How does a small set of loops grip a helical surface where oily side chains lie among charged ones? Covering the oily groups frees them from water, but any charge buried along the way needs a partner. Our target, an AraC-family transcriptional regulator from Bacteroidota, poses this problem.

Here is its sequence, which may be one domain of the protein: MNVEICLKGYLENRIVQAMDFIEKNYAEKIYLEDIAMEACLSKYHFIRIFKEINGITPHQYLTSVRIEKAKRLLEIEVAVAEVCFAVGFESITSFSMLFKRAAGVSPSFYLRQKDS

Our starting binder is this nanobody: EVQLVESGGGLVQPGGSLRLSCAASRFLIRPWVLYWVRQAPGKGLEWVSEINRDGDTTKYPDSVKGRFTISRDNAKNTLYLQMNSLRPEDTAVYYCAARNPFNPSSSPGDFDYRGQGTLVTVSS

A model of the two together, with the target as the first chain:
């Protein structure tokens, strides 16, 4: 058995646990230290391994989770400002920019598409 | 290096079905928006399907809607395309692809990763 392969599997399991933590706590203010603690890793080691396994950073992953949850709330016609804070963003400007980057349209336009 | 490997292509008669698979290696698919695209002989790439990271939103063009179903299994690190009621015009090389809009290495309007493709031929 290759020791490197065994160690990699163990680290992957810790990263999956961190992803599950992010999925459950996305709406709250999260610090990298809290996420790394759930994976039992140092902050630097956590960021490096997370990106190696997922192709994106923990912050980018959190942003992806928040935007997907925001889409669901807009689809049930929750107002844009309320959606922003409900999914854990602190700035409507940042939220709108990131949402448009992911969805191709502004949150307001996305909400209007459901308004028929 | 990150790899997406398609399989399940082949020769099938009109009206038949095939299931394509795309296995990912060297990264987890869970954070990624996933796609099927196809290229018919002598034609450009055509978008065929999209599935979001959570798997709860799927999109299809009218040409395949109702006949094709995209799905993902994050635990098996695999993307699928179930193709039913196949027609000769569905003949193409099918590629799986991945994009995350928050990946700083992304080129706008392009996929971050794409596989080598699997050939589907629909002919009597």
């Amino acid at each position: 058995m290759n020791v490197e392969i065994c160690l990699k599997g163990y680290l992957e399991n810790r990263i999956v646990q961190a992803m599950d933590f992010i999925e459950k706590n996305y709406a709250e203010k999260i610090y990298l230290e809290d996420i790394a603690m759930e994976a039992c890793l140092s902050k630097y080691h956590f960021i490096r391994i997370f990106k190696e396994i997922n192709g994106i950073t923990p912050h980018q992953y959190l942003t992806s989770v928040r935007i997907e949850k925001a889409k669901r709330l807009l689809e049930i016609e929750v107002a844009v400002a309320e959606v922003c804070f409900a999914v854990g963003f602190e700035s409507i400007t940042s939220f709108s920019m990131l949402f448009k980057r992911a969805a191709g349209v502004s949150p307001s336009f996305y909400l209007r598409q459901k308004d028929s | 290096e990150v790899q997406l490997v398609e399989s399940g292509g082949g020769l099938v008669q009109p009206g038949g079905s095939l299931r394509l698979s795309c296995a990912a290696s060297r990264f987890l698919i869970r954070p990624w928006v996933l796609y099927w695209v196809r290229q018919a002989p002598g034609k450009g790439l055509e978008w065929v399907s999209e599935i979001n990271r959570d798997g709860d939103t799927t999109k299809y063009p009218d040409s395949v809607k109702g006949r094709f179903t995209i799905s993902r299994d994050n635990a098996k690190n695999t993307l699928y395309l179930q193709m039913n009621s196949l027609r000769p015009e569905d003949t193409a090389v099918y590629y799986c692809a991945a994009r995350n809009p928050f990946n700083p290495s992304s080129s706008p309007g392009d996929f971050d990763y794409r596989g080598q493709g699997t050939l589907v031929t629909v002919s009597s």

Every structure and outcome here is computed, and none has been checked by experiment. Numbering runs sequentially along each chain, with no antibody scheme, and the nanobody's binding loops are called CDR1, CDR2 and CDR3.

## Round 1: R30G and R53L

We begin with R30G in CDR1 and R53L in CDR2, which together are predicted to impair binding severely. Beforehand, both arginines form salt bridges with target Glu23 and hydrogen bonds with target Tyr61, and binder Arg30 also pairs with target Asp20. Afterward, the nanobody cannot be placed reliably. Losing positive charge beside an acidic patch is a plausible cause, but we cannot separate the replacements. We keep the starting design.

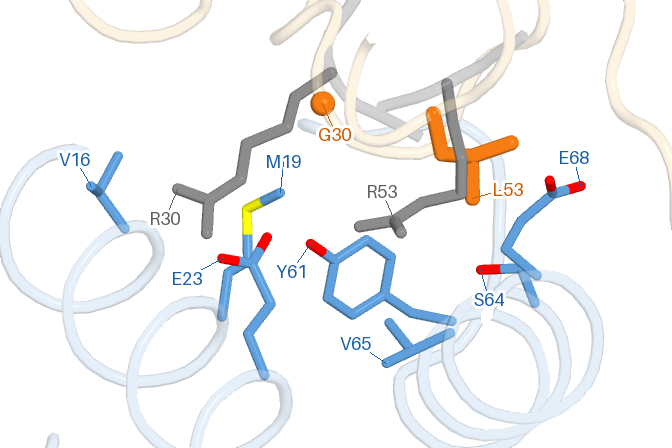
R30G and R53L are shown near target Met19, Glu23, Tyr61 and Glu68, with old side chains gray, new ones orange and target residues blue. Only one of the repeated predictions is pictured each time, with dashes for its possible hydrogen bonds; the discussion ignores those that don't recur across predictions.

## Round 2: L28V and P101Q

Pairing L28V in CDR1 with P101Q in CDR3 is predicted to be very damaging. Valine keeps leucine's backbone hydrogen bond and contact with target Ile53, but no longer reaches target Met19. Glutamine gives up proline's hold on target Arg101 and bonds to the backbone of target Ala102. Either change could be responsible.

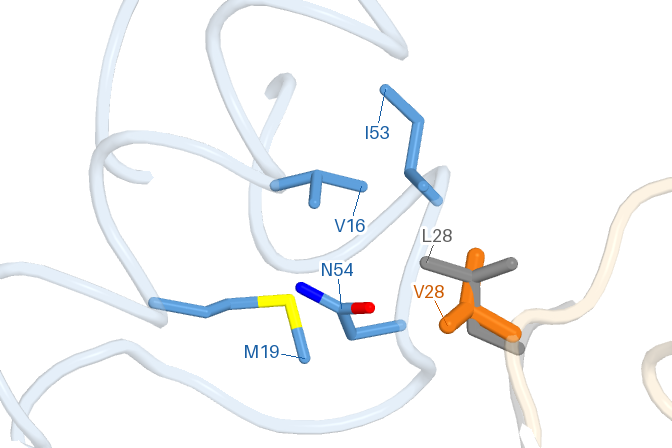
L28V is shown beside target Val16, Met19, Ile53 and Asn54.

## Round 3: W32Y and R53G

Next come W32Y in CDR1 and R53G in CDR2, a combination predicted to improve binding. Like tryptophan, tyrosine bonds to the backbone of target Asn54, but it rests against that residue instead of target Gly55. Glycine surrenders all the arginine's contacts, including the salt bridge to target Glu23.

Meanwhile, binder Asp54 and Asp56 no longer lie close to the like charge of target Glu68, and binder Pro31 and Pro104 pick up target Met19 and Gln60, respectively. A more flexible CDR2 may be escaping repulsion, though neither replacement can take the credit alone. We carry both forward.

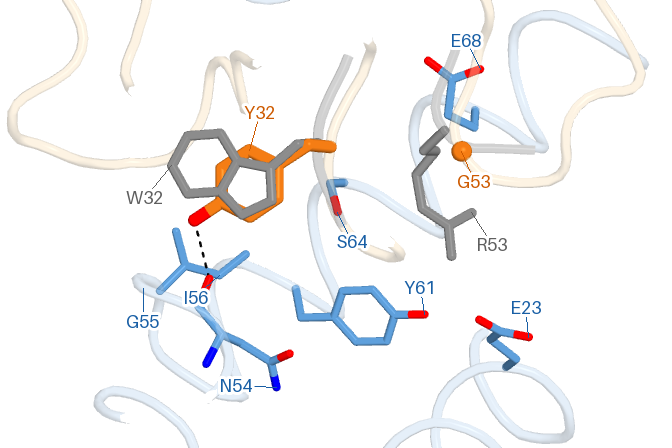
W32Y and R53G appear with target Glu23, Asn54, Gly55, Tyr61 and Glu68.

## Round 4: R30K and F102Y

With R30K in CDR1 and F102Y in CDR3, binding is predicted to diminish sharply. In the best design so far, the arginine bridges target Asp20 and Glu23, while the phenylalanine nestles among target residues including Thr63, Ile67, Leu98 and Ala102. Both replacements are chemically conservative, yet the variant yields no trustworthy complex to inspect.

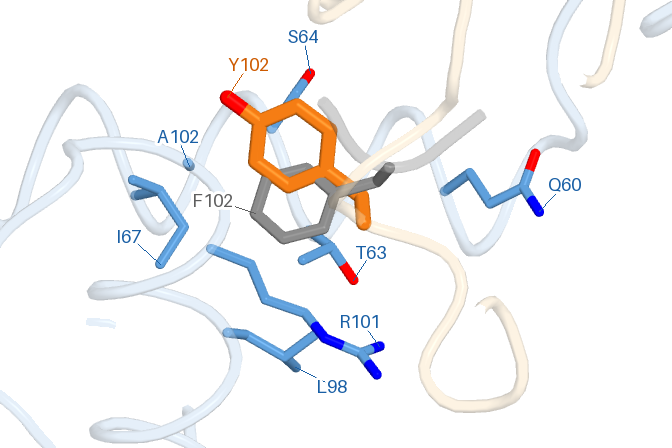
F102Y is drawn among target Gln60, Thr63, Ile67, Leu98 and Ala102.

## Round 5: P101W

The CDR3 replacement P101W is predicted to be highly damaging. Proline touches target Ala102, and its backbone bonds to target Arg101. Tryptophan loses that bond and spreads onto target Thr63, Ser64 and Ile67, while binder Phe102 loses target Ser64, Ile67 and Leu98. The larger ring seems to make its contacts at its neighbor's expense.

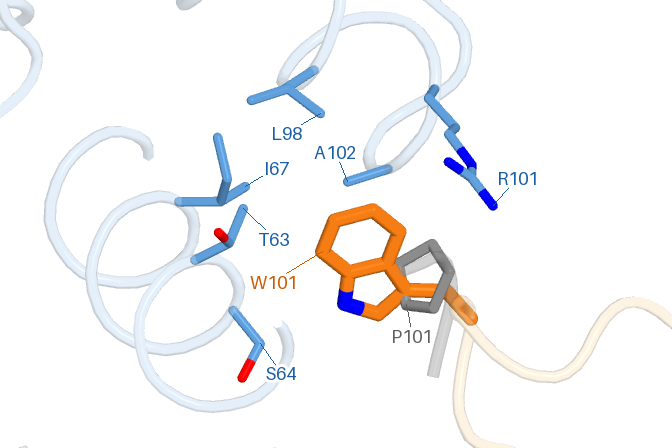
P101W is shown with target Thr63, Ser64, Ile67, Arg101 and Ala102.

## Round 6: F102Y

Now we take F102Y alone, and it is predicted to impair binding greatly. The original CDR3 ring sits against target Ile67 and Leu98, whereas the tyrosine variant has no dependable placement. The only difference is a hydroxyl group, which may be too bulky or too polar for this niche. It is enough to account for round 4, leaving the effect of R30K unknown.

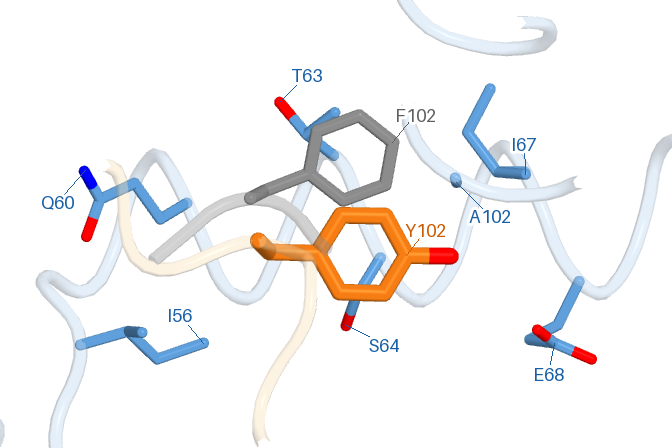
F102Y appears beside target Gln60, Thr63, Ser64, Ile67 and Ala102.

## Round 7: P101L

P101L, also in CDR3, is predicted to diminish binding substantially. Leucine touches target Ser64 and Ala102, but the backbone bond to target Arg101 disappears. Binder Phe102 loses the same partners as it does beside tryptophan. This suggests that compact, rigid proline shapes the loop so that the adjacent ring can settle in.

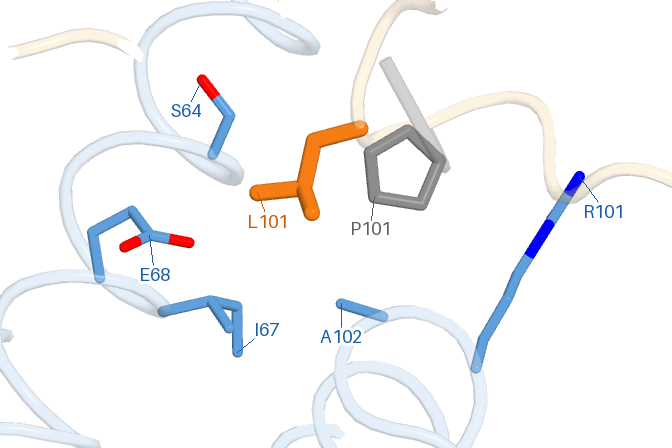
P101L is drawn near target Ser64, Ile67, Arg101 and Ala102.

## Round 8: P31V and N103Y

Together, P31V in CDR1 and N103Y in CDR3 are predicted to be severely damaging. The proline lies against target Met19, Asn54, Ile56 and Tyr61, of which valine retains only Tyr61. The new tyrosine keeps asparagine's contact with target Ile56 and reaches target Gln60, but binder positions 101 and 103 both lose their backbone bonds to target Arg101. With both loops disturbed, we cannot assign the blame.

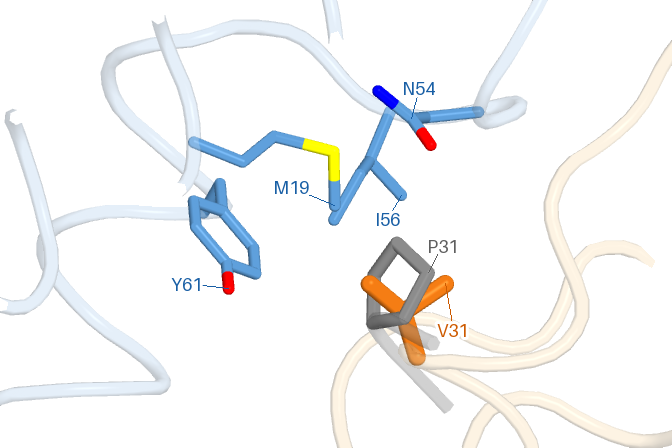
P31V is shown against target Met19, Asn54, Ile56 and Tyr61.

## Round 9: P104A

Farther along CDR3, P104A is predicted to impair binding heavily. The proline touches only target Gln60, yet with alanine no convincing arrangement of the complex emerges. That contact alone hardly explains the result. Perhaps the loop depends on the way proline's ring restricts its backbone.

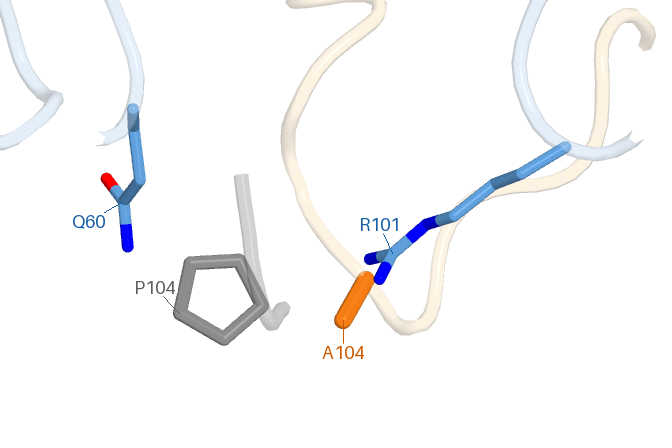
P104A is shown near target Gln60 and Arg101, with the variant laid onto the earlier design's pose.

## Round 10: P31Y

Back in CDR1, P31Y is predicted to diminish binding greatly. Tyrosine keeps target Ile56 and Tyr61, but exchanges target Met19 and Asn54 for Ser64. The nanobody shifts, and although new hydrogen bonds form elsewhere, binder Leu28 leaves target Ile53 and binder Arg30 comes off target Met19. The aromatic ring probably cannot fit where proline does.

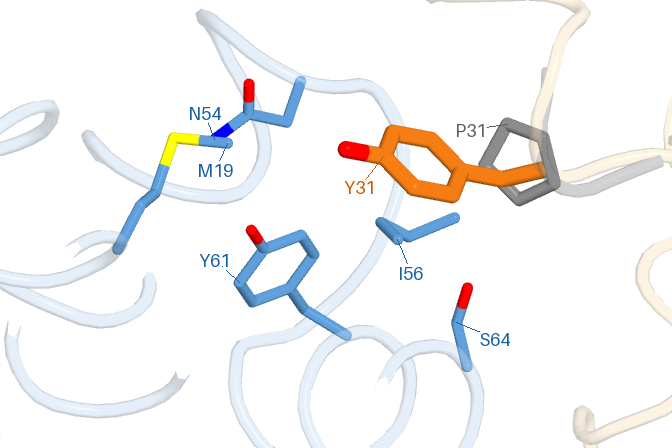
P31Y appears with target Met19, Asn54, Ile56, Tyr61 and Ser64, with the old binder laid onto the new pose.

## Round 11: L28V

On its own, the CDR1 replacement L28V is predicted to be very damaging. Leucine lies against target Ile53, their backbones joined by a hydrogen bond, while the valine variant's position is uncertain. Valine is shorter and branches closer to the backbone, so it may fit this spot poorly despite being just as nonpolar.

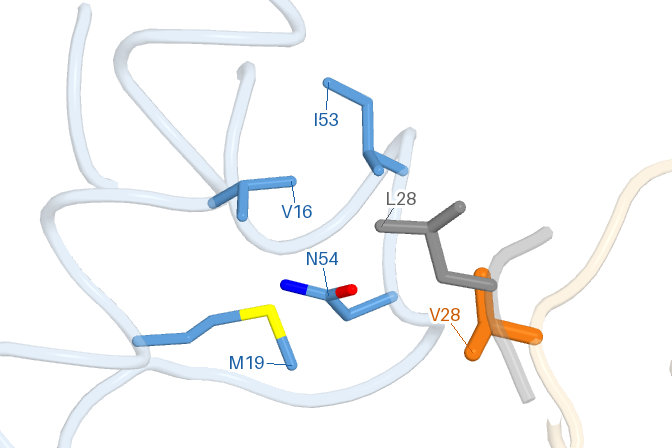
L28V is drawn with target Val16, Met19, Ile53 and Asn54.

## Round 12: P31L

P31L, in the same loop, is predicted to impair binding severely. Of proline's partners, leucine keeps only target Ile56. The nanobody moves as it does in round 10, again parting binder Leu28 from target Ile53. Being oily is apparently insufficient here, and proline's shape seems to matter.

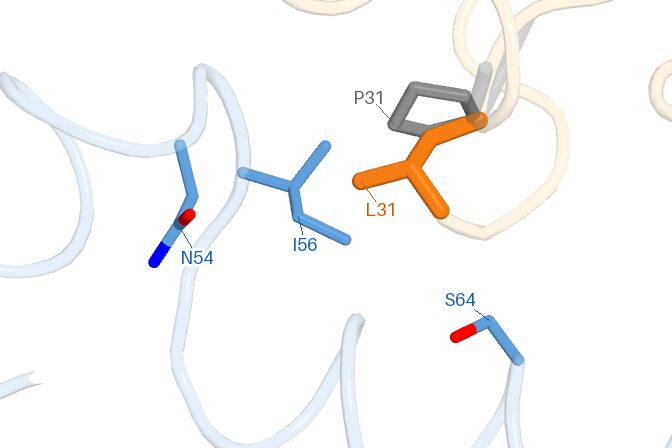
P31L is shown by target Asn54, Ile56 and Ser64, with the old binder laid onto the new pose.

## Round 13: F102T and P104E

Within CDR3, F102T plus P104E is predicted to be highly damaging. No reliable complex remains in which to trace the ring's contact with target Ile67 or the proline's with target Gln60. Threonine likely underfills the niche, and glutamate may loosen the loop, although we see only their joint effect.

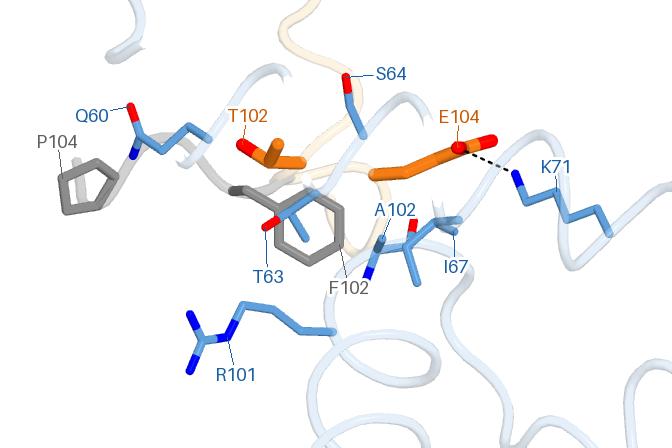
F102T and P104E appear among target Gln60, Thr63, Ile67, Arg101 and Ala102.

## Round 14: D54F

Turning to CDR2, D54F is predicted to boost binding. The aspartate has no lasting contact with the target, whereas phenylalanine lies against target Glu23, Val65, Glu68 and Lys69. Most of those residues are charged, but glutamate and lysine carry their charges on hydrocarbon stems. Together with the valine, those stems probably make a good bed for a neutral ring, where an acid would face repulsion from the glutamates. D54F joins the best design so far.

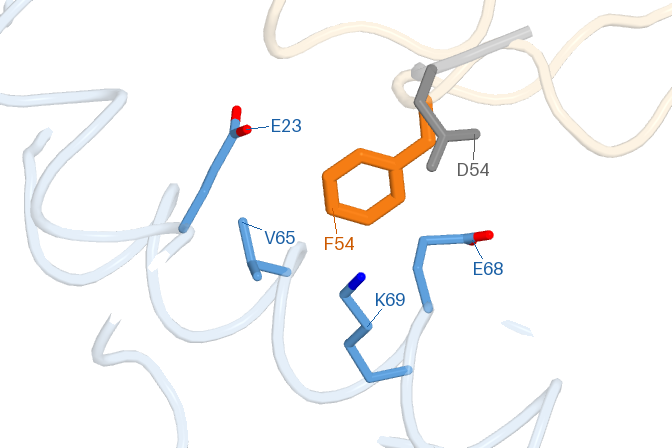
D54F is shown with target Glu23, Val65, Glu68 and Lys69.

## Round 15: R30H and P31W

The adjacent CDR1 replacements R30H and P31W are predicted to diminish binding drastically. Arginine's salt bridges to target Asp20 and Glu23, and proline's seat beside target Tyr61, give way to a complex too uncertain to read. Histidine is shorter than arginine and mostly neutral, and tryptophan is far bulkier than proline, so either could be at fault.

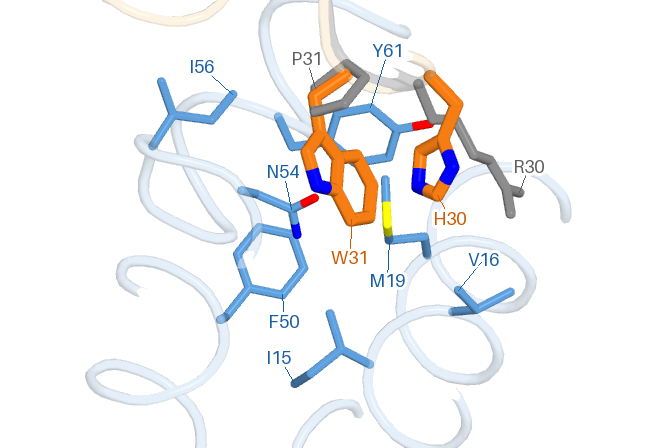
R30H and P31W appear near target Val16, Met19, Asn54 and Tyr61, with the variant laid onto the earlier design's pose.

## Round 16: Y32F and N103D

Combining Y32F in CDR1 with N103D in CDR3 is predicted to impair binding strongly. Phenylalanine still touches target Asn54 but has no hydroxyl to bond with its backbone. Aspartate leaves asparagine's partner, target Ile56, and only grazes target Gln60 and Arg101. Farther away, binder Phe54 loses target Glu23 and Lys69, and binder Thr57 loses its bond to target Arg72. The cost may be spread across the loops.

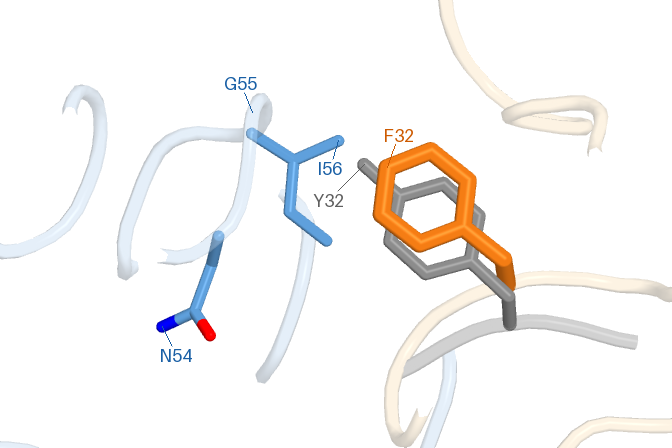
Y32F is drawn beside target Asn54, Gly55 and Ile56.

## Round 17: F27V and Y113R

F27V in CDR1 with Y113R in CDR3 is predicted to be damaging. The original rings merely brush target Ile53 and Gly55, respectively. Valine settles against target Ile53 and Asn54, while arginine finds no regular partner. Indirect losses may outweigh that gain, since binder Tyr32, Asn100 and Phe102 no longer press against target Asn54, Ile56 and Ser64, in that order.

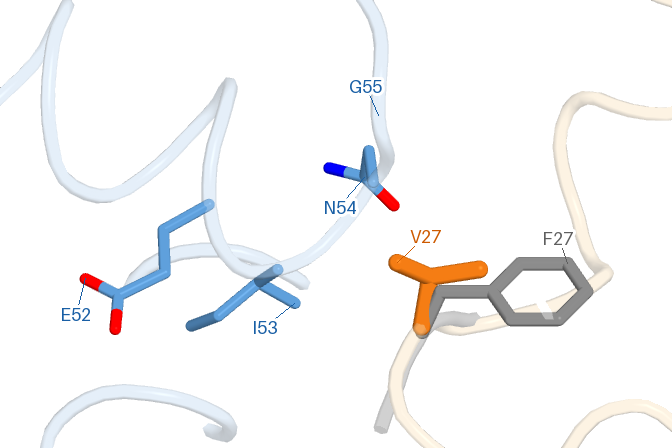
F27V is shown near target Glu52, Ile53, Asn54 and Gly55.

## Round 18: L28F and Y32S

L28F and Y32S, both in CDR1, are predicted to be tolerated, leaving binding about unchanged. Phenylalanine preserves leucine's backbone bond and contact with target Ile53, and extends to target Val16 and Asn54. Serine loses tyrosine's hold on target Asn54, and binder Asp56 again approaches target Glu68. Gains and losses may cancel, and we carry neither replacement forward.

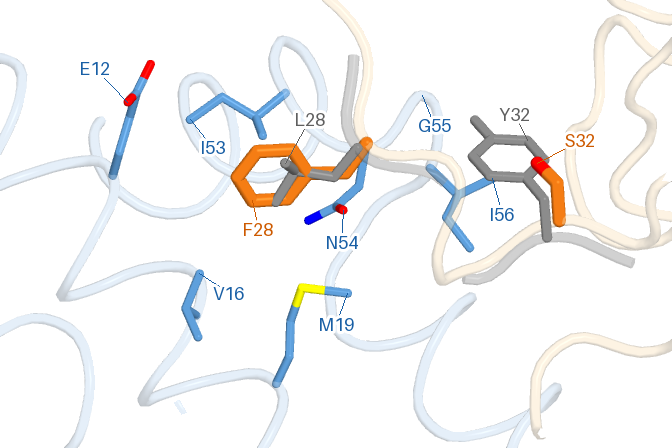
L28F and Y32S appear with target Val16, Met19, Ile53, Asn54 and Gly55.

## What this target wants

The best design overall carries W32Y, R53G and D54F, and is predicted to bind far better than the start, with a confidently modelled interface.

Its sequence is: EVQLVESGGGLVQPGGSLRLSCAASRFLIRPYVLYWVRQAPGKGLEWVSEINGFGDTTKYPDSVKGRFTISRDNAKNTLYLQMNSLRPEDTAVYYCAARNPFNPSSSPGDFDYRGQGTLVTVSS

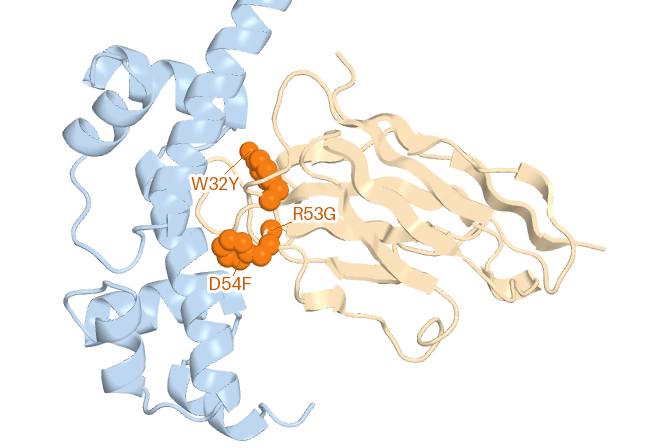
The whole final complex is shown with the target pale blue, the binder pale orange, and the side chains at W32Y, R53G and D54F as orange spheres.

In the binder's CDR3, the predictions favor Phe102 in the niche by target Ile67 and Leu98, flanked by Pro101 and Pro104, with Asn100 and Asn103 resting on target Ile56. In CDR1, they favor compact Pro31 against target Met19 and Tyr61, and Leu28 along target Ile53. Binder Arg30 pairs with target Asp20 and Glu23 and looks worth keeping, though it is never replaced alone. Binder Tyr32 bonds to the backbone of target Asn54, but serine is tolerated there when accompanied by Phe28. In CDR2, the favored arrangement is Gly53, introduced together with Tyr32, followed by a neutral ring at position 54 over target Val65, while binder Asn52 and Thr57 bond to target Glu68 and Arg72.

The predictions argue against a hydroxyl on binder Phe102, valine at binder position 28, acidic side chains close to target Glu68, and replacing the binder's interface prolines, even when a larger residue touches more of the target.